# Mutating a minibinder against a DUF5069 domain-containing protein

The target is a DUF5069 domain-containing protein.

Target sequence: MIPFDSATTESSVFGPPDEGPNSKHIMSSINAPDLNTGFPRSPRETIGGYVVAARTLDKCRAEIAGTAGEYHYDCPLDQMFLEFVGISSSDFKEFVATGADDEAVAKWLSENGKQHSKEEIVLWNNDLRYKRISEMPTNLQVFLEDYIAEFIPKDKVVYHWFDVYDYEEGRL

Starting binder: MSEEIKEVAKKLWELQYKNFKKIGRSAPDYLAPFNTSNGLESLDVAKKFIRASKDLEEYYFKDDEEYKELLEKLIKLVKEEEQ

Structure prediction before any mutation:
């Protein structure tokens, strides 16, 4: 897990009697990103040592909270991660719905997922995070040529598949 | 995996490609099955592509009859080959 220097205001005991609009405090009980206005984390960012996992978790939380916008949980990228760890999309969502934080999710993955060695995880991560566009099927390379020209500034070097996500979402 | 499966999958993929602006920012998340080292070279990858294509149909192509016909054909061909 990537550590955060989070000075996040811990929920105070003075929060419960919130008389605001009837749905606000219910939605805030799941700490979900608002993907109508923001982006899920990079597929490069890890939870429990797995690439993609942080992004899948963001989309899962947003789906539960109704703030997924144009993003969809249990898309093919998420399925690559879920299949590797041997966890169904419904079971993952069920656990996330308990309000588990990132650390609890990482622990839950290690306890309930396939028991991969560190070497297996590293090789799986590298197959994804170092996947070069030139290693992809030819028709997808052709597609990405047009996609990159449309959405990524011409002065950027786009080399890895995950670069497409990070440039488009403003992290690079 | 049969040549017909590959041909139908390619046609379906071409409809998705031509309309990727409709899919929006999540397009790279949906195209992930194409990013495997296998491409569309195995029945397992074809099944993943079918799953993705069903999701895209629900959200973006539910009034596209050509898309629906290609997807139905692909599903049938893959089921037949699994037998």
């Amino acid at each position: 897990m990537i550590p955060f220097d989070s000075a996040t205001t811990e929920s105070s005991v003075f929060g419960p009697p919130d008389e605001g609009p009837n749905s606000k405090h219910i939605m805030s009980s799941i700490n979900a990103p608002d993907l109508n206005t923001g982006f899920p984390r990079s597929p490069r960012e890890t939870i429990g040592g797995y690439v993609v996992a942080a992004r899948t978790l963001d989309k899962c939380r947003a789906e539960i909270a109704g703030t997924a916008g144009e993003y969809h949980y249990d898309c093919p990228l998420d399925q690559m991660f879920l299949e590797f760890v041997g966890i169904s999309s419904s079971d993952f969502k069920e656990f996330v719905a308990t309000g588990a934080d990132d650390e609890a999710v990482a622990k839950w993955l290690s306890e309930n997922g396939k028991q991969h060695s560190k070497e297996e995880i590293v090789l799986w991560n590298n197959d994804l995070r170092y996947k070069r566009i030139s290693e992809m099927p030819t028709n997808l390379q052709v597609f990405l040529e047009d996609y990159i020209a449309e959405f990524i500034p011409k002065d950027k070097v786009v080399y890895h598949w995950f670069d497409v996500y990070d440039y488009e979402e403003g992290r690079l | 995996m049969s040549e017909e499966i590959k041909e139908v999958a390619k046609k379906l993929w071409e409809l998705q490609y031509k309309n990727f602006k409709k899919i929006g920012r999540s397009a790279p998340d949906y195209l992930a099955p194409f990013n495997t080292s296998n491409g569309l070279e195995s029945l397992d990858v074809a099944k993943k592509f079918i799953r993705a294509s069903k999701d895209l149909e629900e959200y973006y192509f539910k009034d596209d009859e050509e898309y629906k016909e290609l997807l139905e054909k692909l599903i049938k061909l893959v089921k037949e080959e699994e037998q």

Every structure and effect described here is computed, and none has been measured.

## The second helix and its neighbours

Bearing D29G and F34K, the binder is predicted to bind far less strongly, and the model cannot place it reliably. Binder Asp29 forms salt bridges with target Arg55 and Lys59 and a backbone hydrogen bond with Leu77, whereas binder Phe34 has no consistent partner. Glycine removes the charge and may loosen the helix, making it the likelier cause.

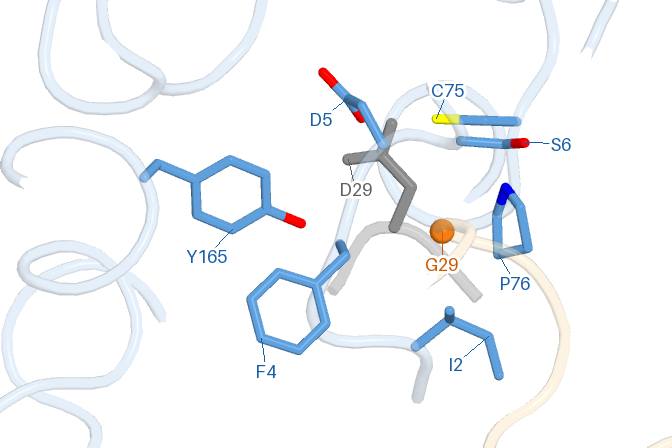
D29G, with the old side chain gray, the new residue orange and target residues, including Cys75, Pro76 and Tyr165, blue. Only one of the repeated predictions is pictured each time, with dashes for its possible hydrogen bonds; the text counts only contacts that most of the models share.

With D29F and Y30H in place, predicted binding is worse than the starting design's. The binder shifts, and its Phe29 lies against target Phe143, Leu144, Tyr147, Val164 and Tyr165, while its Pro28 loses hold of Tyr147 and Tyr165. Binder His30 keeps target Pro76 but gives up the tyrosine's contacts with His72 and Cys75. The new hydrophobic contacts apparently do not make up for the lost salt bridges and packing.

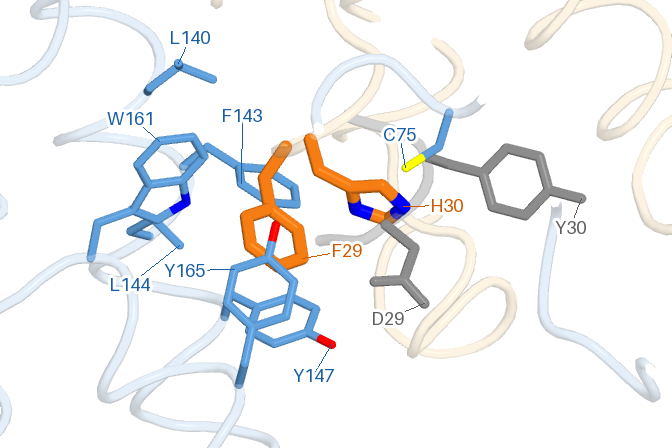
D29F and Y30H near target Cys75, Phe143, Tyr147 and Tyr165, with the old binder laid onto the new pose.

The next design has D29L and K48E, and modelled binding drops sharply, leaving no trustworthy pose. Leucine is close to aspartate in shape but cannot pair with target Arg55 or Lys59. Binder Lys48 forms a salt bridge with target Glu83, so a glutamate there probably turns attraction into repulsion.

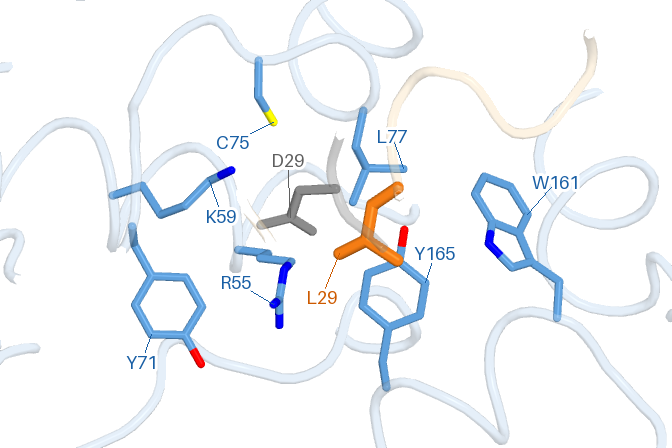
D29L near target Arg55, Lys59 and Leu77, with the variant laid onto the earlier pose.

After A27L, N35S and R51D, predicted binding deteriorates badly. Binder Leu27 adds target Phe143 to the alanine's contact with Tyr147, and position 35 only grazes the target before and after. The clearest loss is at binder position 51, where arginine hydrogen-bonds to target Gln79 and aspartate finds no lasting partner, though any of the mutations could contribute.

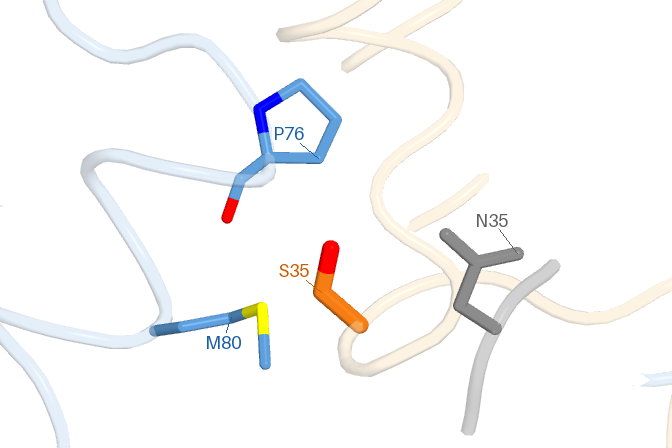
N35S near target Pro76 and Met80, with the old binder laid onto the new pose.

With S26E and A32V, expected binding is far below that of the incumbent, still the starting design, and the pose is uncertain. Binder Ser26 hydrogen-bonds to the backbone of target Glu70, and binder Ala32 nestles against target Pro76, Met80 and Trp161. Glutamate would bring like charges together and branched valine may be too bulky, but neither idea is tested alone.

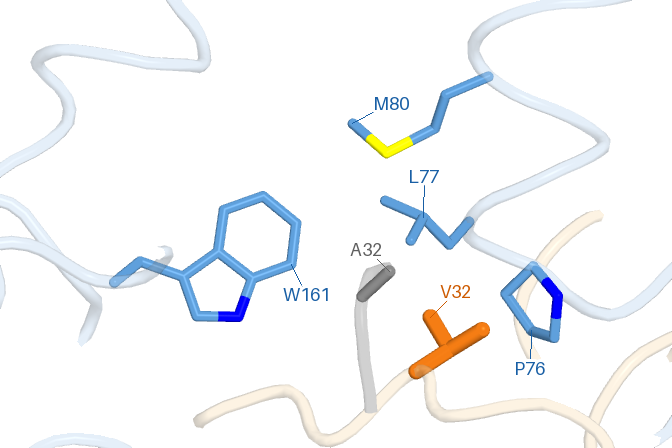
A32V near target Pro76, Met80 and Trp161, with the variant laid onto the earlier pose.

## The target's aromatic surface

Carrying Y17H, P28L and Y30V, the binder is predicted to bind far more strongly, and this design becomes the incumbent. The pose shifts. Binder Leu28 keeps the proline's contacts with target Tyr147 and Tyr165 and also reaches Phe143 and Val164, plausibly filling this hydrophobic patch better. Binder His17 retains the hydrogen bond to target Asp146 and adds contact with Val142, while binder Val30 touches only target Pro76. The mutations arrive together, so none can take sole credit.

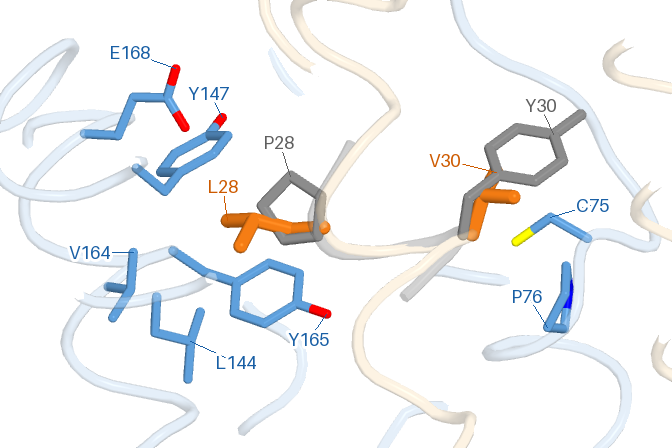
P28L and Y30V near target Pro76, Tyr147, Val164 and Tyr165.

With D29R, L31Y and D44W added, predicted binding is much worse, and no dependable pose emerges. Binder Arg29 puts a positive charge where aspartate pairs with target Arg55 and Lys59, and Tyr31 enlarges a residue already resting against target Phe143. Replacing binder Asp44 removes a like charge near target Glu83, but any benefit appears to be overwhelmed.

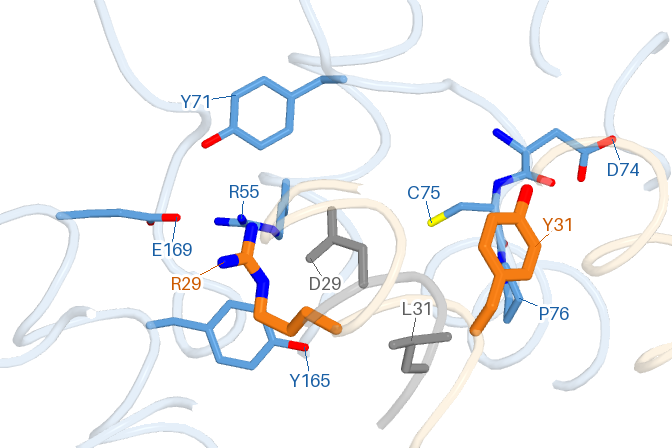
D29R and L31Y near target Arg55, Cys75 and Tyr165, with the variant laid onto the earlier pose.

## Around target Asp74 and Pro76

The next design has P33M and R51K; modelled binding rises, and both are carried forward. In the binder's loop, Pro33 touches target Pro76 and Met80, and the longer, flexible methionine also reaches Leu77 and Trp161. Binder Lys51 preserves the salt bridge that arginine makes with target Asp74 in the preceding incumbent, and adds a hydrogen bond to its backbone. Binder Asp29 loses its bonds to target Arg55 and Leu77 but gains one to Tyr165, so its original network need not survive intact.

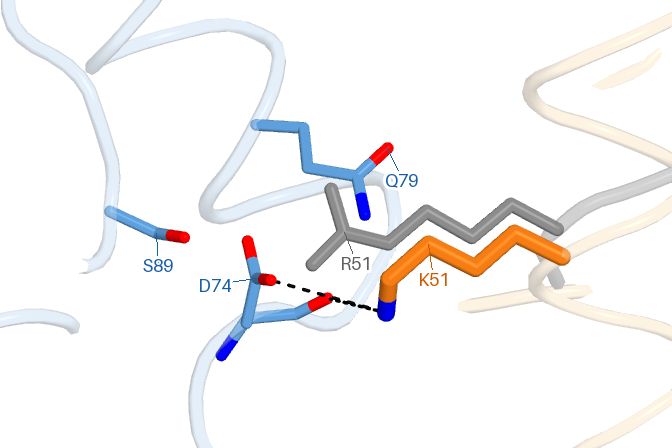
R51K near target Asp74 and Gln79.

After H17Y, F20Y and M33P, predicted binding deteriorates. Binder Tyr17 and Pro33 touch the same target residues as the side chains they replace. Binder Tyr20 stays against target Phe143, Tyr147 and Phe151 but loses Asp146 and Glu150, and binder Ala27 comes away from Phe143 and Tyr147. The added hydroxyl may disturb this packing, although the contacts single out no cause.

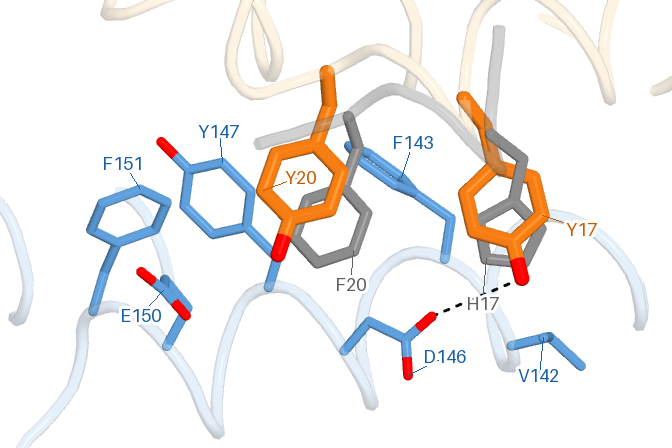
F20Y and H17Y near target Phe143, Asp146, Tyr147 and Glu150.

With E3K, M33P and K51R, expected binding is again worse than the incumbent's. Binder position 3 has no regular target contact with either charge. Binder Pro33 loses target Trp161, and binder Arg51 keeps the salt bridge to target Asp74 without the backbone hydrogen bond. This reversal supports Met33 and Lys51 as a pair without separating them.

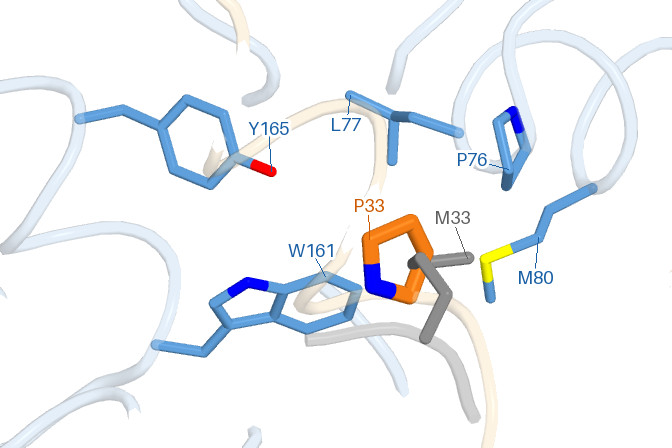
M33P near target Pro76, Leu77, Met80 and Trp161.

Bearing V30Y, the binder is predicted to bind more strongly, and this design becomes the incumbent. Valine reaches only target Pro76, whereas the broad tyrosine ring also covers His72 and Cys75. Binder Tyr60 gains a hydrogen bond to that same histidine. This lone mutation restores the starting residue, suggesting that the earlier large gain came despite Y30V.

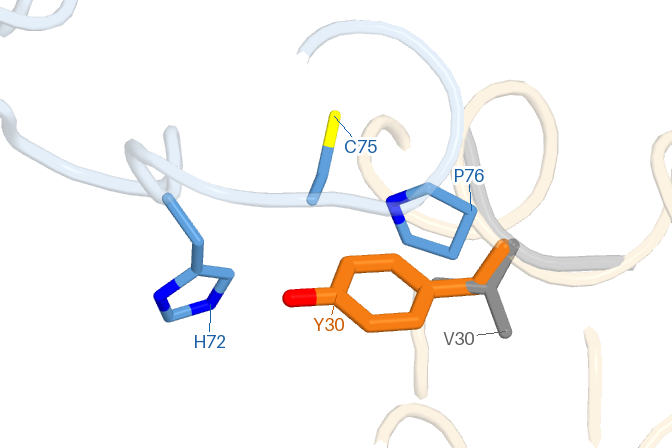
V30Y near target His72, Cys75 and Pro76.

With Y30T and M33Y in place, predicted binding is far worse. Binder Thr30 merely brushes target Pro76 and leaves His72 and Cys75. Binder Tyr33 touches target Pro76 and Gln79 but loses Leu77, Met80 and Trp161. Threonine is probably too short for its site, and the rigid ring may be unable to follow the methionine's path.

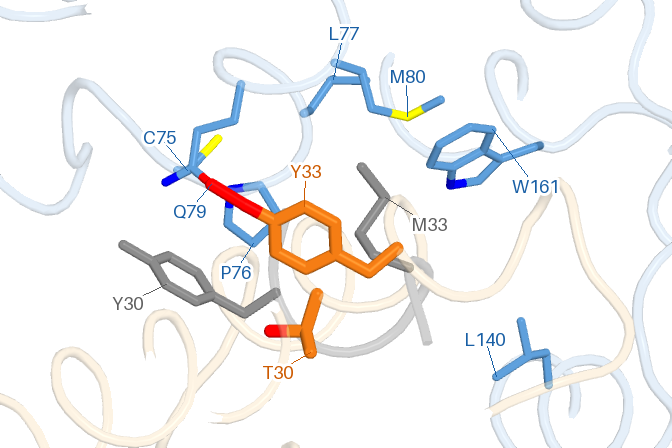
M33Y and Y30T near target Pro76, Leu77, Gln79, Met80 and Trp161.

## Contacts around target Phe143 and Tyr147

The next design has L28V, L31E and D55N, and modelled binding drops steeply. Binder Val28 trades target Val164 for Phe143 and Leu144, while binder position 55 skims target Asp74 with either side chain. Binder Glu31 sits against target Leu140 and Phe143. Placing a carboxylate on that nonpolar surface is a likely cost, though the smaller valine may share the blame.

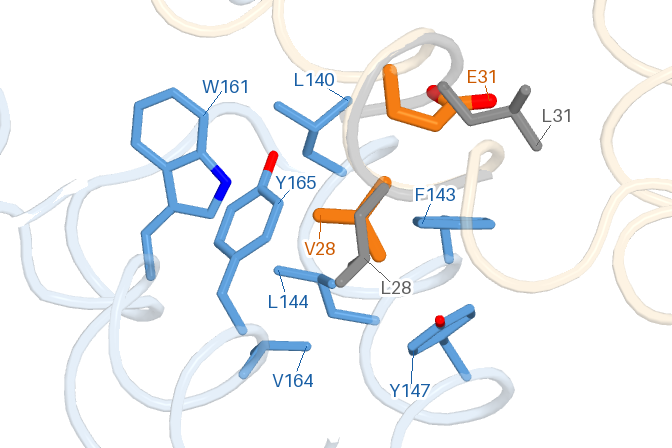
L28V and L31E near target Leu140, Phe143, Tyr147 and Val164.

After L28I, predicted binding remains comparable, and the incumbent keeps its leucine. Binder Ile28 retains target Tyr147, Val164 and Tyr165 and adds Leu144 and Trp161. The patch seems to accept either isomer, and a longer list of neighbours brings no clear gain.

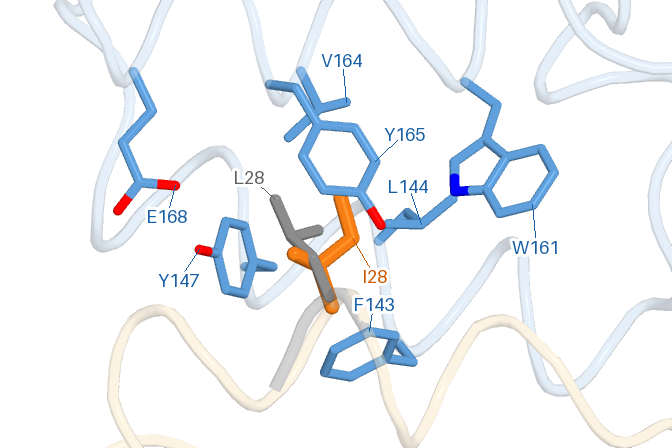
L28I near target Leu144, Tyr147, Trp161, Val164 and Tyr165.

With W13Y, R25S and A27V, expected binding is far below the incumbent's. Binder Arg25 lies along target Phe39 and Tyr71 and forms a salt bridge with Glu168, all of which serine is too short to reproduce. Binder Tyr13 loses target Phe143, while Val27 keeps the alanine's partners. Binder Thr36 and Ser37 also lose hydrogen bonds to target Asn139, so the cost may be spread across the interface.

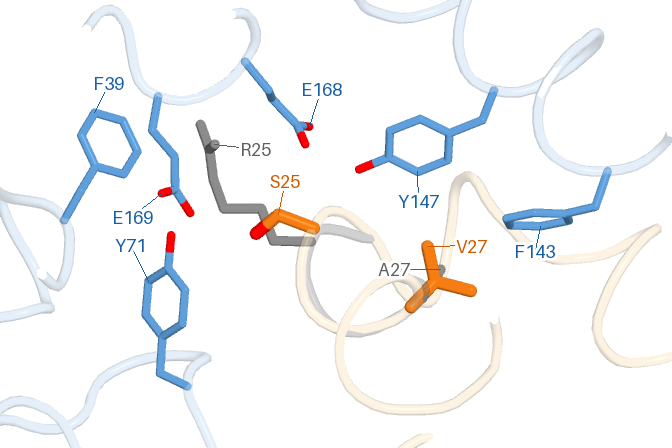
R25S and A27V near target Phe39, Tyr71, Tyr147 and Glu168.

## What the target favors

The best design overall is the one produced by V30Y, which differs from the start by Y17H, P28L, P33M and R51K. It is predicted to bind far better than the starting binder, with a confidently modelled interface.

Final binder: MSEEIKEVAKKLWELQHKNFKKIGRSALDYLAMFNTSNGLESLDVAKKFIKASKDLEEYYFKDDEEYKELLEKLIKLVKEEEQ

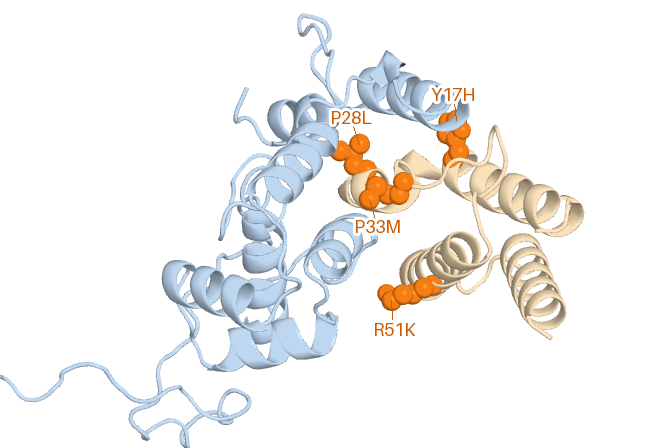
The whole final complex, with the target pale blue, the binder pale orange and the side chains that differ from the start as orange spheres.

The predictions favor a hydrophobic centre on the binder: leucine or isoleucine at 28 against target Tyr147, Val164 and Tyr165, leucine at 31 against Phe143, and methionine at 33 reaching Leu77, Met80 and Trp161. Binder Tyr30, covering target His72, Cys75 and Pro76, has the most direct support. The first helix contributes Trp13, His17 and Phe20 around target Phe143.

Alongside this centre, the predictions favor complementary charges. Binder Asp29 faces target Lys59, and every design replacing it fares worse, although each carries other mutations too. Binder Arg25, Lys48 and Lys51 meet target Glu168, Glu83 and Asp74, respectively.

The changes to avoid, judging mostly from combined mutations, are removing or reversing those charges, putting an acid at binder position 26 or 31, shrinking Tyr30, and adding bulk at Ala27, Ala32 or Met33.